Target, a PemK/MazF family toxin of a type II toxin-antitoxin system: MSIDIGGVYRVDFPNRGGGELYGPHYAVVLSDIDPGDHTLLVAPITSKKPGRKYRGGITLNTHKYQHHPRYDKCFVYIRKIQEVDSKRLTFDKVPRLSSDGQPLYDRNGRNLFYKKYTKIYQLDDTDLALLRNKIKQVIPFDW

Starting binder, a 63-residue minibinder: QLSKKEKKKLKKIRREIWDMLDTIMSILFYLKRKSDDEETVDEIEDLIQETNNLEIELDWVDF

Folding the sequences together gives this model.
Amino acid sequence: MSIDIGGVYRVDFPNRGGGELYGPHYAVVLSDIDPGDHTLLVAPITSKKPGRKYRGGITLNTHKYQHHPRYDKCFVYIRKIQEVDSKRLTFDKVPRLSSDGQPLYDRNGRNLFYKKYTKIYQLDDTDLALLRNKIKQVIPFDW
Amino acid sequence: QLSKKEKKKLKKIRREIWDMLDTIMSILFYLKRKSDDEETVDEIEDLIQETNNLEIELDWVDF
């Protein structure tokens, strides 16, 4: 199972009953999936509405990555980074195949598959550099 | 050939379809969280995949 750092995926953020962002959002992947607990770090994305102020993140030009976006700009909320289980990402089921190209099955006759996480788009080097620099500003650790 | 007025109307309809797909996605994730039956969760995950793919396809609809 692989995931691309700087890739944008759809994530179902948990509702913890507080002020935390929850529900399905696009999000930028910031880390690999931890092999021990299957979690990763993501930063949620929201549409940038005209006349609203957005802080603690970076602005993306959506037309760089989408053909007909709903809004011209979106915002990557660095201050809202969350750890999520990889099960919260959308994925495609890809059949596992033998060396001969035949489908593989478990003991119960179910097709074996692996998850291919569905990447919506990939941040380019310019936006990744902006993201990296903004993380240093928003999270007061010496990076 | 579509008139300028028809194109504007179709762009509005595409946005409405996008909003409906987002709503469907939210409902599907809600149902997944409420379900404790493994077969039902698998079916919901298939529907989530299909809905996500429709959103991706909608991005390419031109007129």

The site is a stretch of the target's strands bearing Arg10, Asp12, Pro24 and Phe91 to Lys93, flanked by a loop from Gln66 to Arg70 and by helical Lys87 and Arg88. The binder lays two helices across it, and its tail meets the loop. All structures here, and all effects on binding, come from computation rather than experiment. Each step mutates the best binder so far, the parent.

## Step 1: position 29

Leucine in place of Phe29 is predicted to destabilize the complex severely. In the parent, this first-helix ring lies against target Asp12, Pro24 and Thr90. The variant has no reliable pose, suggesting that a smaller, branched hydrophobe cannot substitute for the flat ring.

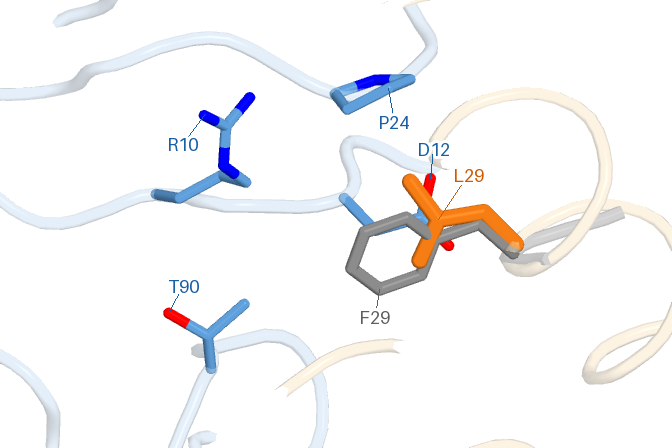
Leucine in place of Phe29, overlaid on the parent's pose near target Asp12, Pro24 and Thr90, with the old side chain gray, the new orange and target residues blue. Here and below, any dashes link polar atoms that lie close in one sampled model; the text goes by what most predictions agree on, which may be fewer bonds.

## Step 2: positions 32, 33, 49 and 55

With aspartate in place of Lys32, histidine of Arg33, lysine of Gln49 and methionine of Glu55, the design ranks worse. Its placement is uncertain, but the mutations remove the charges that paired binder Arg33 with target Asp12 and binder Glu55 with target Arg10. Either loss could contribute.

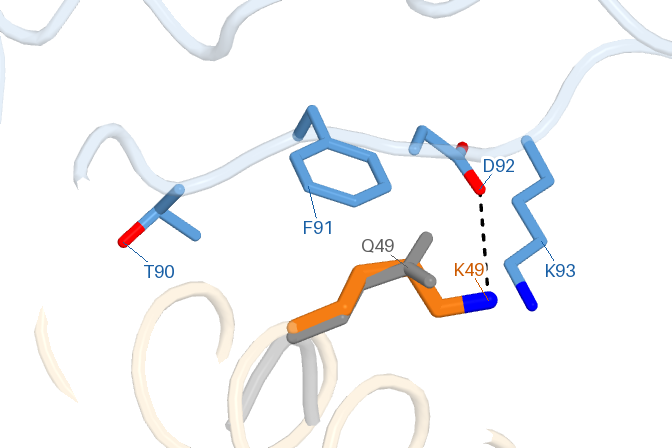
Lysine in place of Gln49, beside target Phe91, Asp92 and Lys93.

## Step 3: positions 25, 45, 52 and 59

Phenylalanine in place of Met25, proline of Glu45, aspartate of Asn52 and glycine of Asp59 are together expected to hurt badly. No convincing pose emerges. Proline and glycine both tend to weaken helices, and glycine also removes the side chain that met target Gln66, His67 and His68.

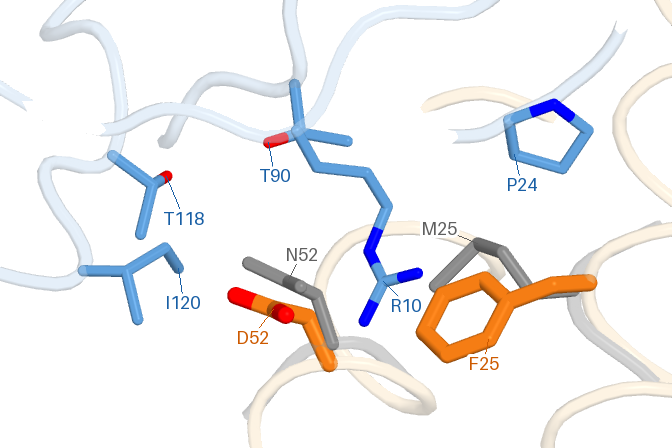
Aspartate in place of Asn52 and phenylalanine of Met25, overlaid near target Arg10, Pro24 and Thr90.

## Step 4: positions 29, 49, 55 and 62

Serine in place of Phe29, leucine of Gln49, lysine of Glu55 and proline of Asp62 rank far worse. The binder can no longer be placed with confidence. Besides losing the ring, it now offers a positive charge where a negative one paired with target Arg10.

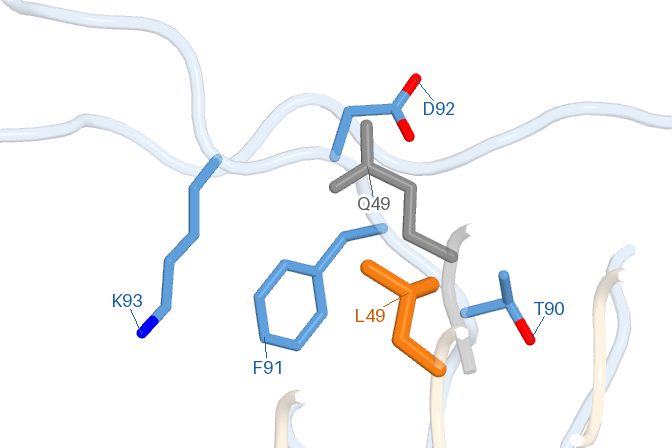
Leucine in place of Gln49, beside target Phe91, Asp92 and Lys93.

## Step 5: positions 25, 59, 61 and 62

A large destabilization is predicted for asparagine in place of Met25, tyrosine of both Asp59 and Val61, and leucine of Asp62. The parent's two aspartates hydrogen-bond to target His67 and His68. Bulkier, uncharged residues may fit that loop poorly, though there is no dependable pose to check.

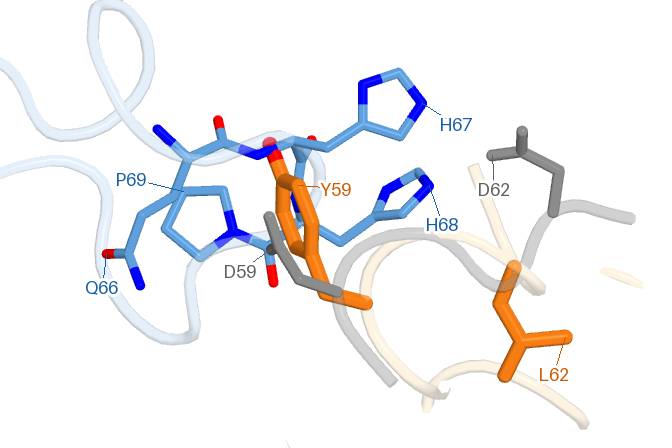
Tyrosine in place of Asp59 and leucine of Asp62, overlaid near target Gln66, His67 and His68.

## Step 6: positions 14, 19, 52 and 62

The variant with methionine in place of Arg14, glutamate of Asp19, arginine of Asn52 and alanine of Asp62 ranks far worse. Its pose is unresolved. Binder Asn52 hydrogen-bonded to target Arg10, so an arginine there could bring both crowding and repulsion.

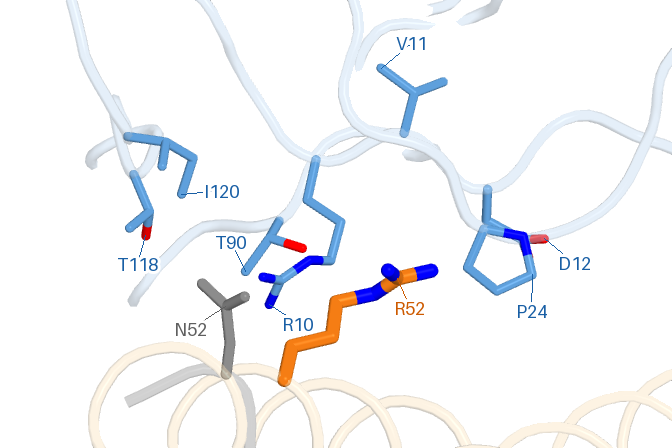
Arginine in place of Asn52, near target Arg10, Thr90, Thr118 and Ile120.

## Step 7: positions 14, 29, 61 and 62

Tyrosine in place of Arg14, arginine of Phe29, and glutamate of both Val61 and Asp62 are expected to hurt greatly. Docking becomes uncertain. Losing the ring may suffice, but the other mutations all alter residues that touched target His68.

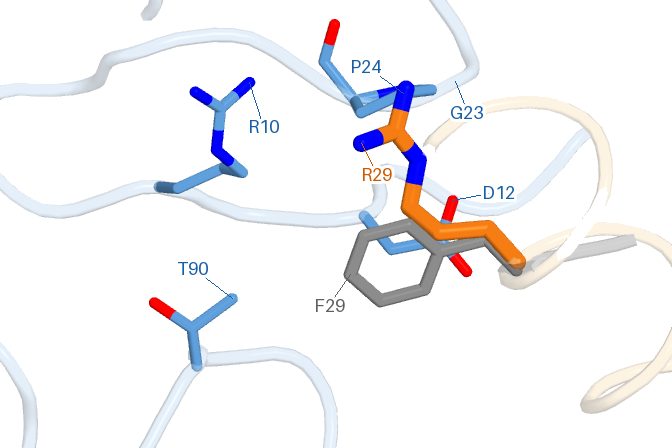
Arginine in place of Phe29, overlaid near target Asp12, Pro24 and Thr90.

## Step 8: positions 14, 15, 49 and 61

Glutamine in place of both Arg14 and Arg15, asparagine of Gln49 and leucine of Val61 rank worse. Binder Arg14 rested on target His68, and binder Gln49 hydrogen-bonded to target Asp92. Without a trustworthy pose, the cost of these fairly mild mutations is unexplained.

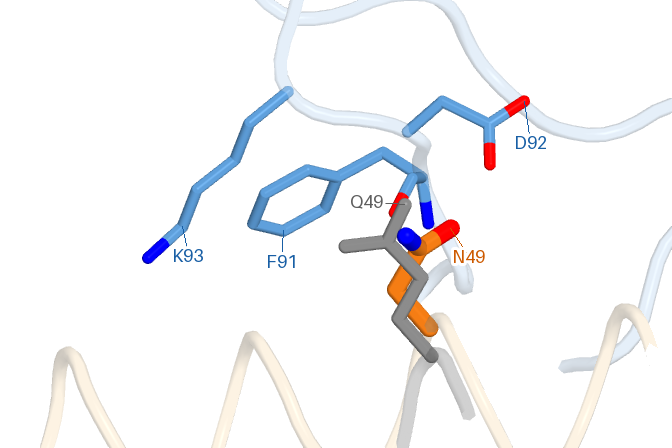
Asparagine in place of Gln49, beside target Phe91, Asp92 and Lys93.

## Step 9: positions 26, 38, 46 and 62

Aspartate in place of Ser26, valine of Glu38, glutamate of Asp46 and leucine of Asp62 are predicted to destabilize the complex sharply. No pose is secure. Binder Ser26 sat against target Pro24, a nonpolar ring that offers a carboxylate little, but that is only one possible cause.

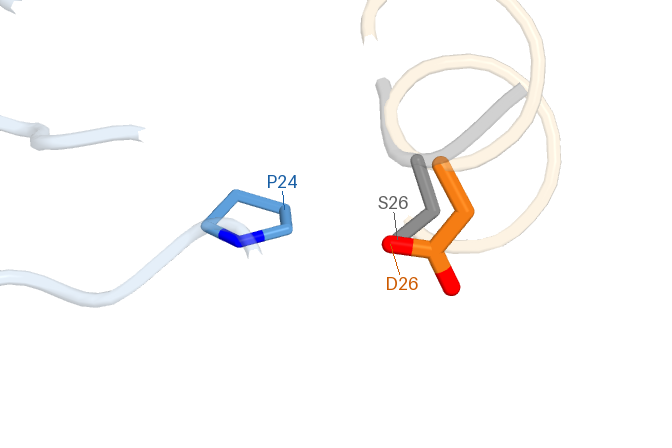
Aspartate in place of Ser26, overlaid near target Pro24.

## Step 10: position 29

Valine in place of Phe29 ranks far worse. As with leucine, the pose becomes unreliable. Valine probably covers too little of the surface across target Asp12, Pro24 and Thr90.

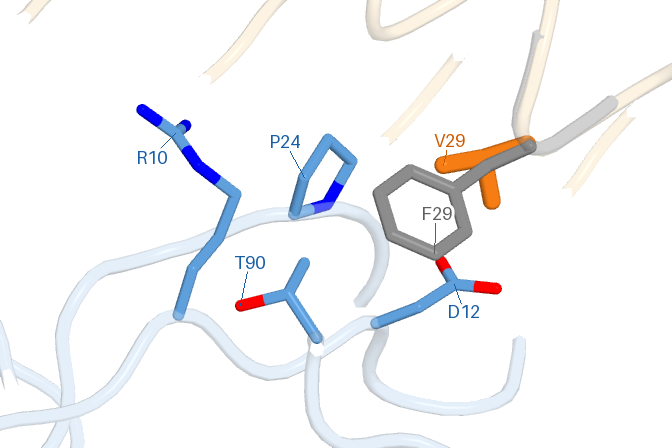
Valine in place of Phe29, overlaid near target Asp12, Pro24 and Thr90.

## Step 11: positions 14, 33, 59 and 62

Glutamine in place of Arg14, glutamate of Arg33, and tyrosine of both Asp59 and Asp62 are expected to hurt considerably. The complex is poorly defined. The binder again loses the carboxylates facing the target's histidines, along with its salt bridge to target Asp12.

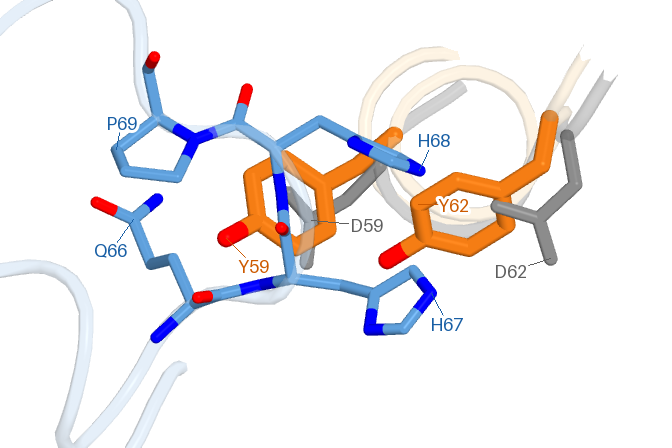
Tyrosine in place of Asp59 and Asp62, overlaid near target Gln66, His67 and His68.

## Step 12: position 46

Serine in place of Asp46 leaves the ranking essentially unchanged. The salt bridge from this second-helix position to target Lys93 disappears, but binder Glu45 takes it over, and binder Asn52 gains contact with target Thr90. The neighboring acid apparently compensates. The parent is retained.

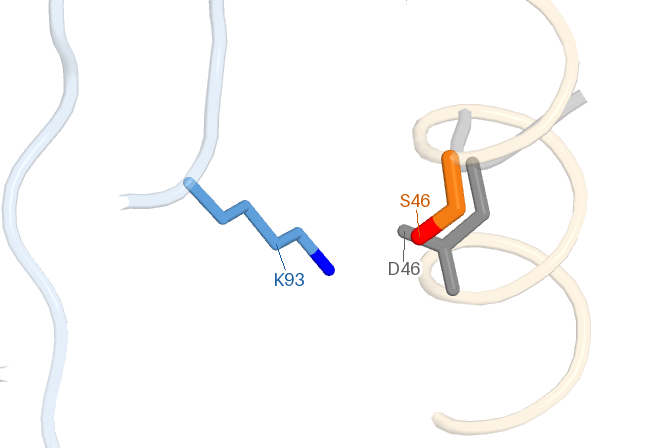
Serine in place of Asp46, beside target Lys93.

## Step 13: positions 29, 42, 45 and 61

With isoleucine in place of Phe29, glutamate of Asp42, aspartate of Glu45 and leucine of Val61, the design ranks far worse. It lacks a credible pose. The missing ring is the likeliest cause, although shortening binder Glu45 could also cost its contact with target Phe91.

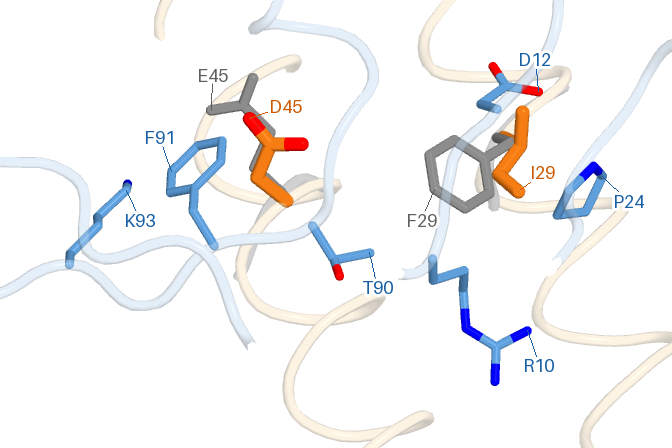
Isoleucine in place of Phe29 and aspartate of Glu45, overlaid near target Pro24, Thr90 and Phe91.

## Step 14: positions 15, 26, 33 and 53

Histidine in place of both Arg15 and Asn53, alanine of Ser26 and aspartate of Arg33 are predicted to stabilize the complex. Binder position 33 switches salt-bridge partners, from target Asp12 to target Arg88. Where the old residues only grazed the target, binder His15 lies against target Arg70 and hydrogen-bonds to its backbone, while binder His53 bonds to target Asp92. Binder Ala26 keeps the contact with target Pro24. The credit cannot be divided, and all four pass into the new parent.

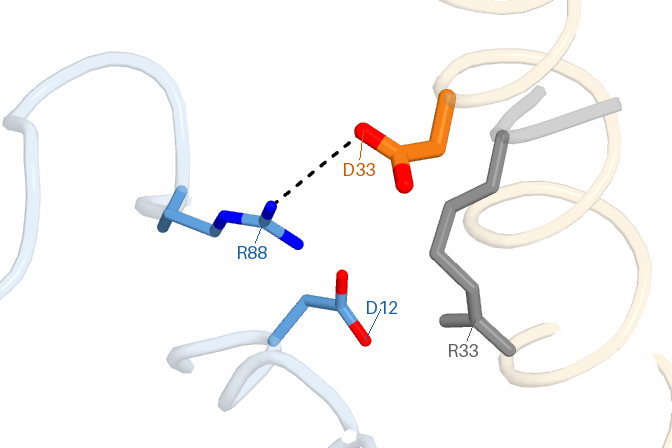
Aspartate in place of Arg33, with target Asp12 and Arg88.

## Step 15: position 32

Arginine in place of Lys32 is expected to hurt substantially. In this parent the lysine hydrogen-bonds to the backbone of target Lys87. The variant has no firm pose, and the contacts do not explain why a charge-preserving swap costs so much.

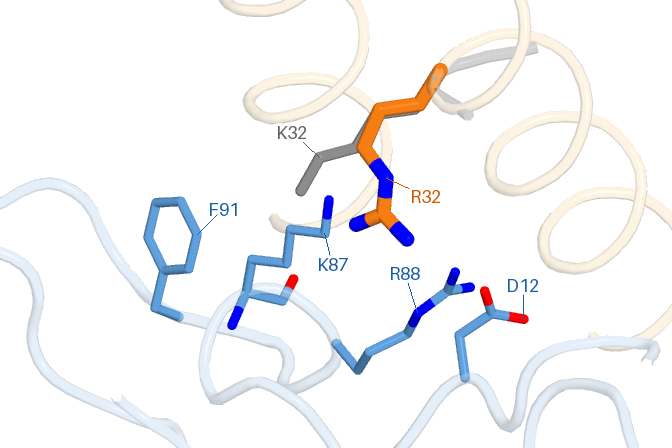
Arginine in place of Lys32, overlaid near target Lys87, Arg88 and Phe91.

## Step 16: position 52

Valine in place of Asn52 ranks better and is carried forward. The asparagine hydrogen-bonded to target Arg10 and touched Thr90; valine nestles against both and reaches target Thr118. Threonine methyls and the arginine's aliphatic stem plausibly suit a compact hydrophobe, consistent with the poor showing of variants carrying aspartate or arginine here. Binder Glu55 also gains a hydrogen bond to target Tyr26, while binder Met25 and Asp59 shed some contacts.

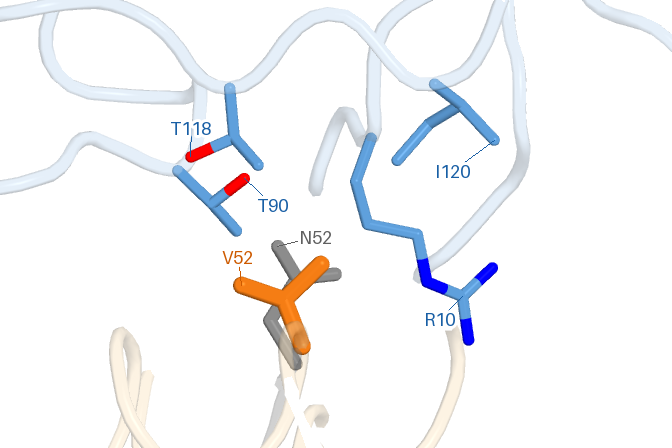
Valine in place of Asn52, among target Arg10, Thr90, Thr118 and Ile120.

## Step 17: position 29

Glutamine in place of Phe29 is predicted to destabilize the complex greatly. The ring now spans target Asp12, Arg88 and Thr90, whereas glutamine touches only Asp12. Binder Met25 and Ile48 also leave target Thr90, and binder Ala26 leaves target Pro24. Despite small gains elsewhere, this suggests that the ring seats its neighbors too.

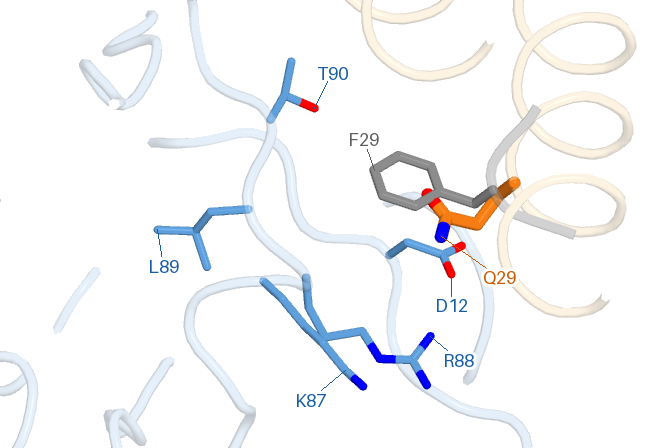
Glutamine in place of Phe29, near target Asp12, Arg88 and Thr90.

## Step 18: positions 32, 49, 60 and 61

Arginine in place of Lys32, serine of Gln49, lysine of Trp60 and isoleucine of Val61 are together expected to help, and they define the next parent. Binder Arg32 leans on target Lys87 and hydrogen-bonds to its backbone, which the lysine had by now almost left. Binder Ser49 hydrogen-bonds to target Asp92, replacing glutamine's packing there and its bond to the backbone of target Lys93. Binder Lys60 and Ile61 preserve the contacts with target His67 and His68. Since arginine alone ranked far worse in step 15, its effect seems to depend on context.

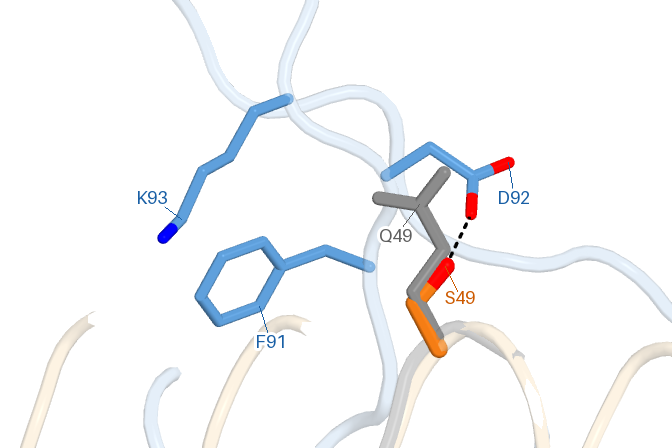
Serine in place of Gln49, beside target Phe91, Asp92 and Lys93.

## Step 19: positions 11, 25, 43 and 50

Aspartate in place of both Lys11 and Glu50, leucine of Met25 and isoleucine of Glu43 rank better and are kept. Binder Leu25 retains methionine's contact with target Arg10 and adds Pro24. Binder Asp11 only brushes target His68, and positions 43 and 50 make no lasting contact. Binder His15 and Asp59 gain hydrogen bonds to the target's loop. Leucine's packing is a plausible contributor, but is not tested alone.

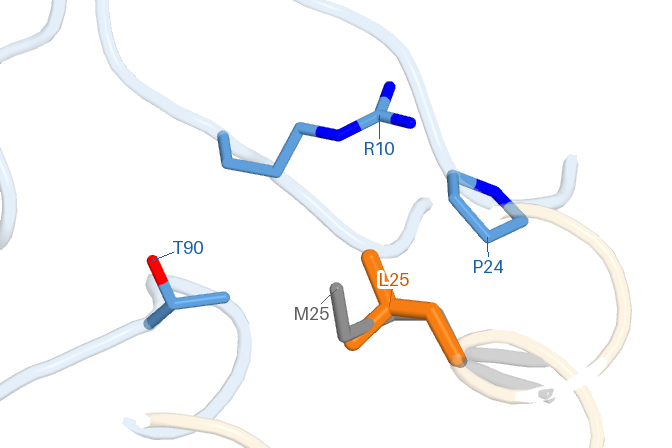
Leucine in place of Met25, near target Arg10, Pro24 and Thr90.

## What this target wants

The step 19 design is the best overall, ranking far better than the start, with a confidently predicted interface: QLSKKEKKKLDKIRHEIWDMLDTILAILFYLRDKSDDEETVDIIEDLISDTVHLEIELDKIDF

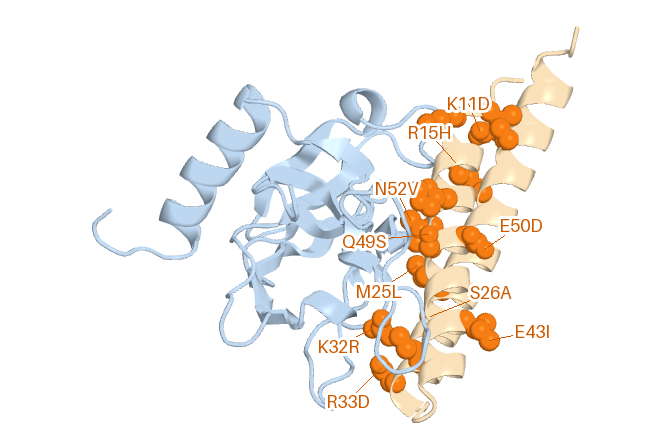
The final complex, with the target pale blue, the binder pale orange and side chains that differ from the start as orange spheres.

The predictions favor a nonpolar center. The clearest requirement is binder Phe29, over target Asp12, Arg88 and Thr90: leucine, valine and glutamine each rank far worse on their own. Binder position 52 favors a compact hydrophobe, valine, against target Arg10, Thr90 and Thr118. Binder Leu25 and Ala26 cover target Pro24, though both arrived with other mutations.

Around that center, the modelled interface pairs binder acids with target bases: Asp22 and Glu55 with target Arg10, Asp19 with target Arg70, Asp33 with target Arg88 despite the nearby target Asp12, and Asp42 and Asp46 with target Lys93. Binder Asp46 can be spared, apparently because a neighbor steps in. Binder Ser49 and His53 hydrogen-bond to target Asp92, while binder His15, Asp59 and Asp62 do the same along the histidine-bearing loop.

The predictions argue most firmly against replacing binder Phe29. More tentatively, since the evidence comes from combined mutations, they disfavor charge at binder positions 26 and 52, helix breakers in the second helix, and loss of the acids at 55, 59 and 62. Even a conservative swap, as at binder position 32, needs judging in its own context.